Student: The target is 7,8-dihydroneopterin aldolase from Porphyromonas.

Target sequence: MKITQTRIDLTNLLFRAGHGVEEREKVAGNTYSVSLSVWPTEHSAMMSDNVGETISYADLYDLVRRVMTEERPSDLLEHVAYRILQELEAAPHSINRASVSITKVQPPIKGFRGDGATFSAEASF

Starting nanobody sequence: DVQLVESGGGLVQPGGSLRLSCAASGFTFSNALDGWFRQAPGKEREFIGTIRIATGFTWYAVSEKGRFTISRDNSKNTLYLQMNSLRPEDTAVYYCARAEGGDLKRNADYWGQGTLVTVSS

Structure prediction before any mutation:
Amino acid sequence: MKITQTRIDLTNLLFRAGHGVEEREKVAGNTYSVSLSVWPTEHSAMMSDNVGETISYADLYDLVRRVMTEERPSDLLEHVAYRILQELEAAPHSINRASVSITKVQPPIKGFRGDGATFSAEASF
Amino acid sequence: DVQLVESGGGLVQPGGSLRLSCAASGFTFSNALDGWFRQAPGKEREFIGTIRIATGFTWYAVSEKGRFTISRDNSKNTLYLQMNSLRPEDTAVYYCARAEGGDLKRNADYWGQGTLVTVSS
């Protein structure tokens, strides 16, 4: 048996943050849903059962949380997505590819009905 | 040109604490990564952790999580490594490094000369 690809998914992570162009968005905040997929280069943790050989999903969650809630608010979801991907590239574990989707759950659109406004991006490393 | 100079190494007892400094001079690219490595006698250089200058975002090697803290004073252009609960196996030469793109672990562009930390009673 040869493992050819693995993926770690964090799905619909919820945060309160003040991203957005308008000042009232920055002050009042919004709810954001973030989904992250990461394709590790190595798969040895499957065989070894060693926690040091995998990318910790707690570390991935903390990365997203810090970008979403601890860094200075961004104007654009595009920039938030870029920042998440940028810090994934800097991670100690080798990653082949990552995908991020960020949804602003209640975009500031009068009468809005829907699941939100989403920006999605992928990167290879 | 960028120069990095470590200081603060020395002899410390097991269980003790030590703070290393890395003074940087020259141009600082704000999206650069600073960080720390160490090399124990007879071993390969080991990545400790990194900090992004612009944001303060940090990553640590799994093995060093919880005992070591990386911080930076941007006004002094100085990188720090706070080491707590030191053990004899932490004895090594400690290096600061900078990467101006990509990641620090694989692509360091600048290195300091190193500072020796000895953990012994």

Tutor: Every structure and binding outcome we discuss is computed rather than measured.

Student: Numbering sequentially along each chain, what does T58F in the binder's CDR2 do?

Tutor: It is predicted to strengthen binding. Threonine hydrogen-bonds to target R66 through both backbone and side chain. Phenylalanine keeps the backbone bond and rests against R66, while a salt bridge between binder K65 and target D59 disappears. Aromatic rings pair well with arginine, which may outweigh the losses. This variant becomes the baseline.

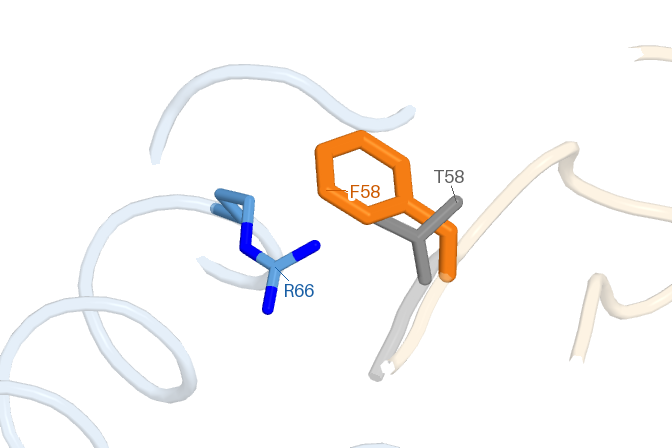
T58F beside target R66, with the old side chain gray, the new one orange and the target blue. Dashes in these pictures mark polar contacts in a single prediction; the text counts only contacts that most of the models share.

Student: What about F57I, next door?

Tutor: Binding is predicted to weaken sharply. Binder F57 lies against target L63, R66, V67 and E87, all in helices, and with isoleucine the nanobody cannot be placed reliably. A smaller, branched side chain probably cannot cover that patch as a flat ring does. F57 stays.

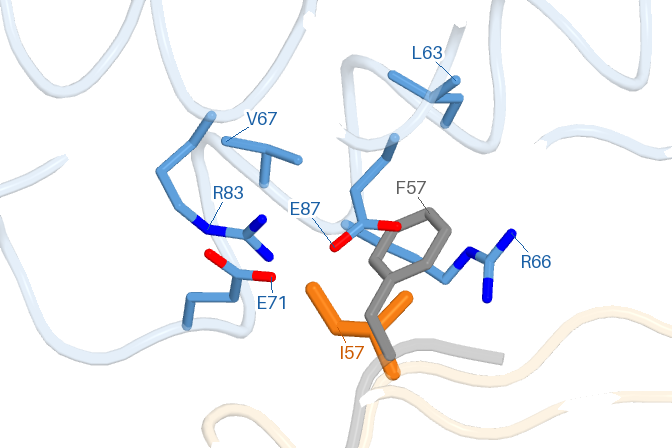
F57I laid onto the baseline pose, with target L63, R66, V67, E71, R83 and E87.

Student: How does G102I+K105D in CDR3 fare?

Tutor: The pair is predicted to weaken binding greatly. In the baseline, binder G102 only grazes target E89 and A90, and binder K105 grazes target P92. The variant has no dependable binding geometry. Extra bulk or a negative charge near E89 could be responsible, but the two mutations cannot be separated here, and neither is kept.

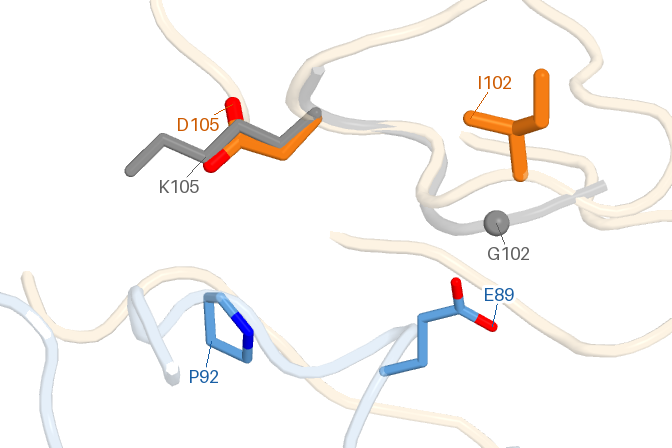
G102I+K105D laid onto the baseline pose, with target E89 and P92.

Student: And T55L in CDR2?

Tutor: Predicted binding is much weaker. Binder T55 touches target E71 and hydrogen-bonds to target R83, whereas the leucine variant has no trustworthy placement. A larger, greasy side chain with no hydroxyl may be a poor match for these charged neighbours, so threonine remains.

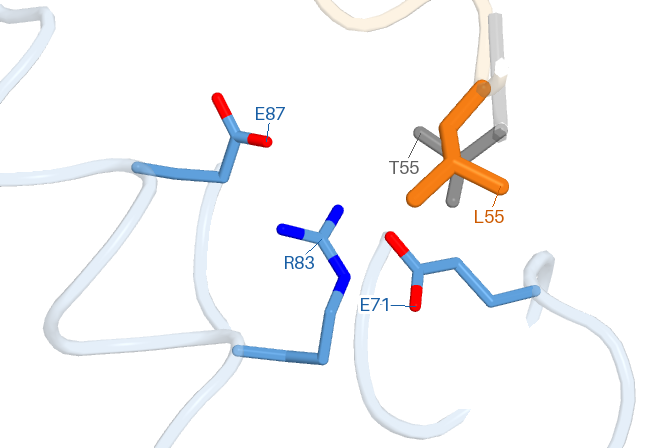
T55L with target E71, R83 and E87.

Student: What happens with G102V+R106L in CDR3?

Tutor: It is predicted to weaken binding and is dropped. Valine settles against target E89, but leucine loses the arginine's light contacts with target E89, A91, H93 and S94. Although binder W59 gains contact with target E87, binder L33 and D103 come away from target A90, and binder F47 from target P92. Those scattered losses plausibly outweigh the new packing.

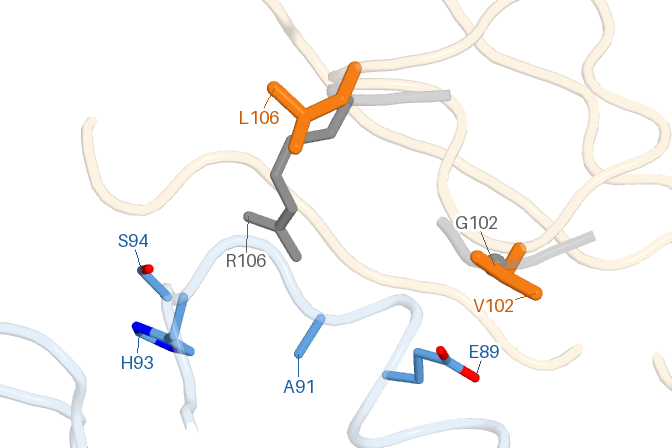
G102V+R106L with target E89, A91, H93 and S94.

Student: What does L33Y do in CDR1?

Tutor: It is predicted to weaken binding severely. Binder L33 sits against target A90, and with tyrosine no convincing complex emerges. Alanine's small side chain lets the binder come close, so there may be too little room for a long ring with a polar tip. The baseline keeps leucine.

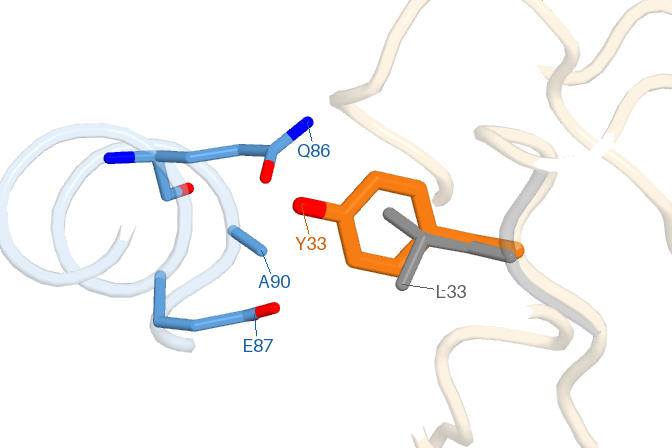
L33Y laid onto the baseline pose, with target Q86, E87 and A90.

Student: How about K105E in CDR3?

Tutor: A large weakening of binding is predicted, so lysine stays. Binder K105 only brushes target P92, yet glutamate leaves the nanobody's position uncertain. That faint contact does not explain the result. Both variants with an acid here fare badly, which suggests repulsion from a target surface carrying E87 and E89.

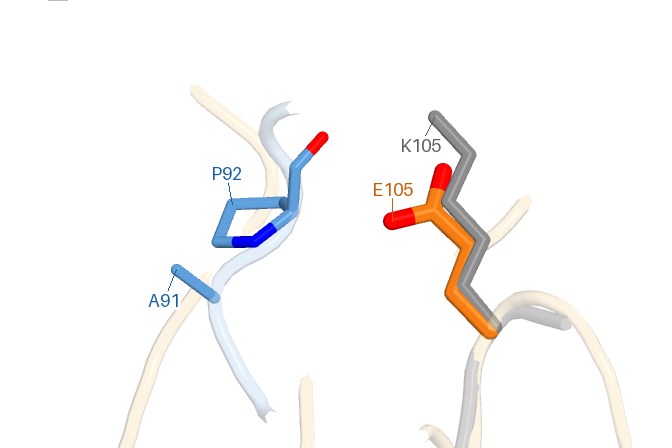
K105E laid onto the baseline pose, with target A91 and P92.

Student: And R106L by itself?

Tutor: It is predicted to weaken binding greatly and is not kept. The light contacts of binder R106 with target E89, A91, H93 and S94 vanish, leucine makes no lasting replacement, and binder D103 leaves target A90. Arginine may help position CDR3. Since G102V+R106L suffers less, the valine seems to compensate in part.

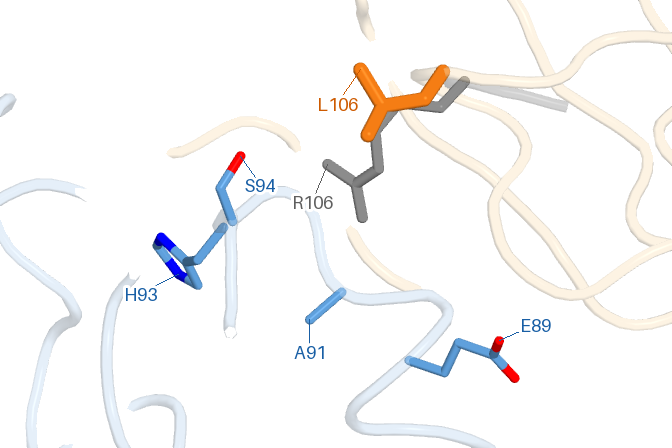
R106L with target E89, A91, H93 and S94.

Student: What comes of G101D+A108P, both in CDR3?

Tutor: Together they are predicted to strengthen binding. Neither original residue has a persistent target contact. Afterwards, binder D101 just reaches target Q86, P108 still makes no steady contact, and binder R106 gains a hydrogen bond to the backbone of target E89. Removing glycine and adding proline both restrict a loop, so CDR3 may be held in a more suitable shape, though neither mutation can be credited alone. Both join the baseline.

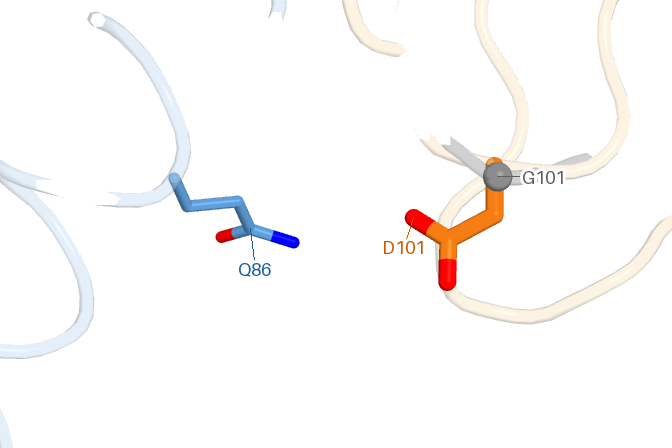
G101D with target Q86.

Student: What about D103L in the same loop?

Tutor: Binding is predicted to weaken. Binder D103 lies against target A90, while leucine lies against target E89 instead. Binder K105 also loses its packing with target P92, and binder R106 its hydrogen bonds to the backbone of target E89 and A91. A hydrophobic side chain seems to unsettle this polar arrangement, and the baseline is unchanged.

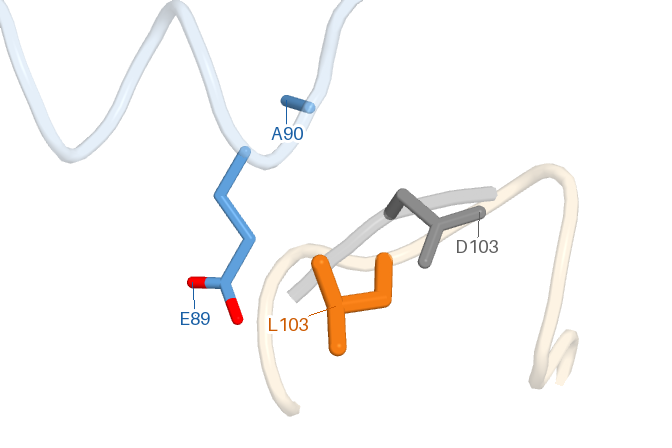
D103L with target E89 and A90.

Student: And D103N?

Tutor: This mutation is predicted to strengthen binding. Asparagine keeps the contact with target A90 and adds hydrogen bonds to the backbone of target E89 and A91. It is about the size of aspartate, but it is neutral and can donate hydrogen bonds to carbonyls, which probably suits this spot. The gain comes even though binder R106 loses its bonds to the target backbone at E89, A91 and P92. N103 is carried forward.

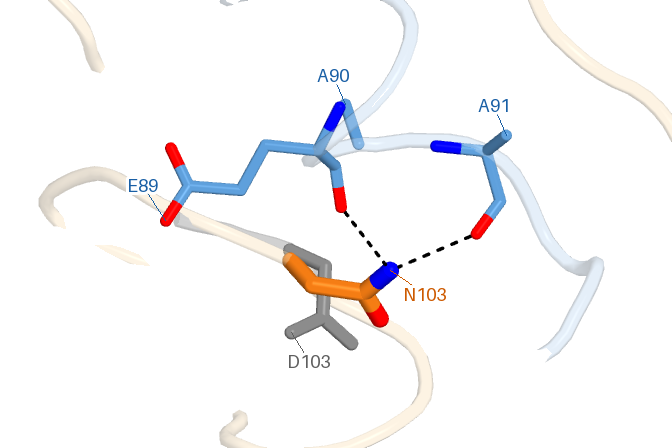
D103N with target E89, A90 and A91.

Student: Back in CDR2, what does R52K do?

Tutor: It is predicted to weaken binding drastically. Binder R52 lies along target Q86 and E87 and forms a salt bridge with E87, despite the positive charge of target R83 nearby. Lysine yields no reliable placement, so charge alone appears insufficient, and arginine's reach and flat, hydrogen-bonding tip may matter. R52 stays.

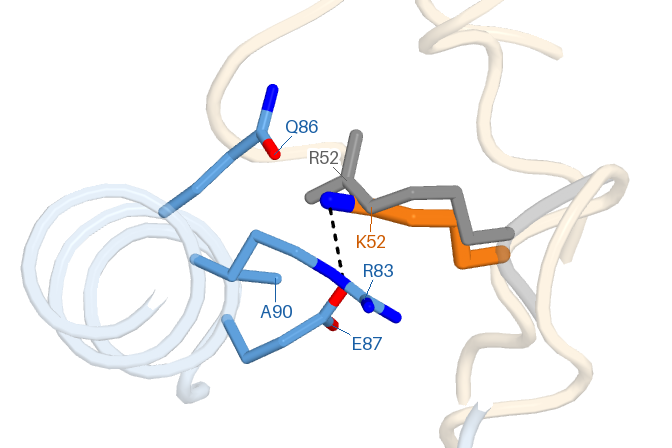
R52K with target R83, Q86, E87 and A90.

Student: How does R52W+G102K fare, spanning CDR2 and CDR3?

Tutor: Predicted binding is far weaker, and neither mutation is kept. The complex is too uncertain to read new contacts from. Tryptophan cannot reproduce the salt bridge to target E87, and lysine adds bulk where glycine skims target E89 and A90. Either could contribute.

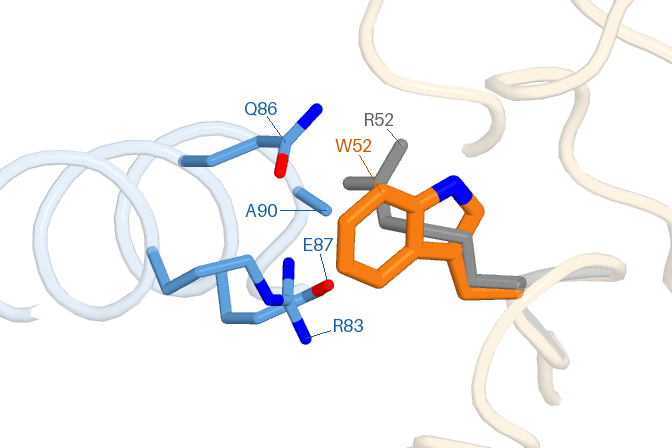
R52W laid onto the baseline pose, with target R83, Q86, E87 and A90.

Student: What about F58T+N103D, restoring two starting residues?

Tutor: That is predicted to weaken binding. Threonine keeps the backbone hydrogen bond to target R66 but loses the packing. Aspartate still touches target A90 but loses the bonds to the backbone of E89 and A91. Binder R106 takes those over and binder R52 gains one to the backbone of target Q86, while binder V62 leaves target H93. The result agrees with the earlier single mutations, so F58 and N103 remain.

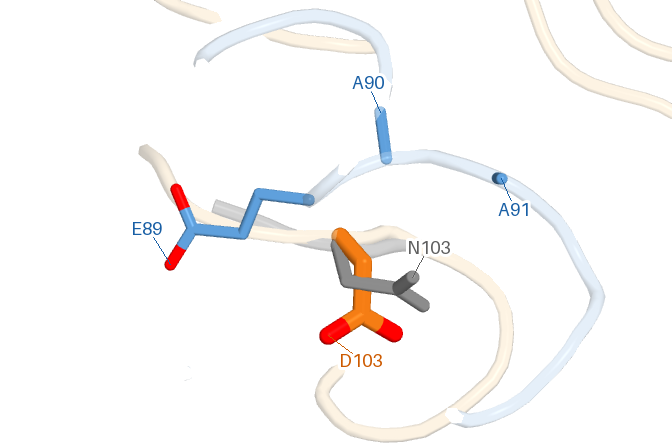
N103D with target E89, A90 and A91.

Student: What happens with F57Y in CDR2?

Tutor: Weaker binding is predicted. Tyrosine still contacts target L63, R66 and E87 and adds a hydrogen bond to R66, but it loses target V67. The penalty is milder than with isoleucine, suggesting that this patch favors a ring, preferably one without a hydroxyl. Phenylalanine is retained.

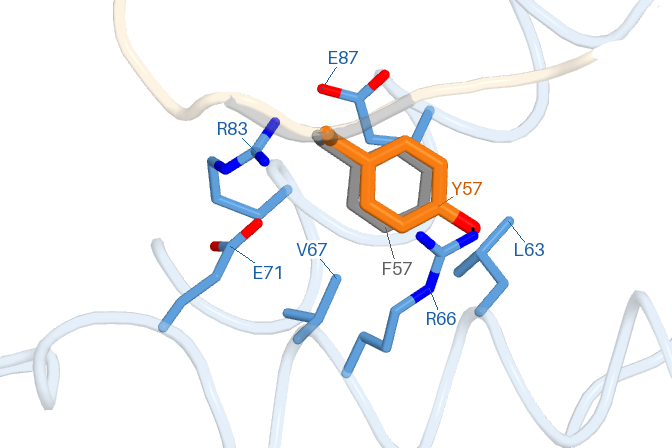
F57Y with target L63, R66, V67, E71, R83 and E87.

Student: And R52S?

Tutor: It is predicted to weaken binding by a wide margin, with no dependable arrangement of the two proteins. Serine removes the like charge near target R83, but it cannot form the salt bridge to target E87 and is probably too short to lie along Q86 and E87. Arginine stays in the baseline.

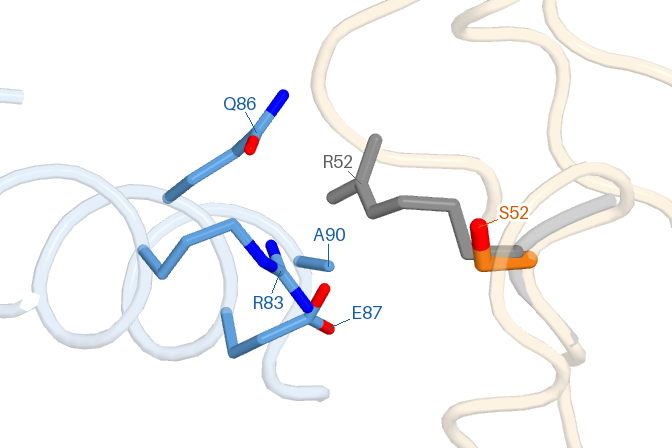
R52S with target R83, Q86, E87 and A90.

Student: What does F58Y do?

Tutor: It is predicted to leave binding about the same. Both rings rest against target R66, and the binder's backbone hydrogen bond to R66 persists. The hydroxyl appears to be tolerated here without adding anything, so the baseline keeps F58.

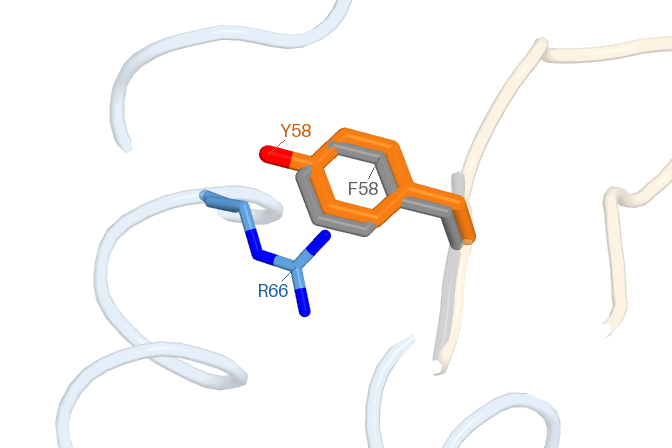
F58Y with target R66.

Student: Which design comes out best overall?

Tutor: The one carrying T58F+G101D+D103N+A108P. It is predicted to bind far more strongly than the starting nanobody, and its interface is modelled with confidence.

Final sequence: DVQLVESGGGLVQPGGSLRLSCAASGFTFSNALDGWFRQAPGKEREFIGTIRIATGFFWYAVSEKGRFTISRDNSKNTLYLQMNSLRPEDTAVYYCARAEDGNLKRNPDYWGQGTLVTVSS

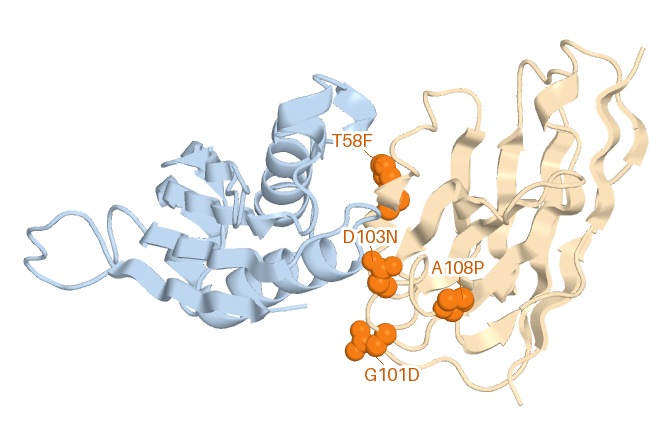
The whole final complex, with the target pale blue, the binder pale orange and the side chains that differ from the start as orange spheres.

Student: So what does this target want from a binder?

Tutor: On the target's helices, the predictions favor an aromatic CDR2. That means phenylalanine at binder position 57, covering target L63, R66, V67 and E87, and phenylalanine or tyrosine at 58, against target R66. They also favor arginine at binder position 52 for the salt bridge to target E87, a small polar threonine at 55 near target R83, and leucine at 33 against target A90. Binder W59 spans target L63, E87 and A90 through H93, and framework residues F47 and V62 touch target P92 and H93 respectively, though no variant tests those three.

Along the target's stretch from E89 to P92, the predictions favor hydrogen bonds to the backbone, supplied by binder N103 and K105. They also favor keeping binder R106 and pairing D101 with P108, perhaps for loop shape, even though D101 sits near the like charge of target E89.

In the binder, they disfavor replacing R52, even with lysine, as well as acids at 105, tyrosine at 33, isoleucine or tyrosine at 57, and leucine in place of the polar residues at 55, 103 and 106.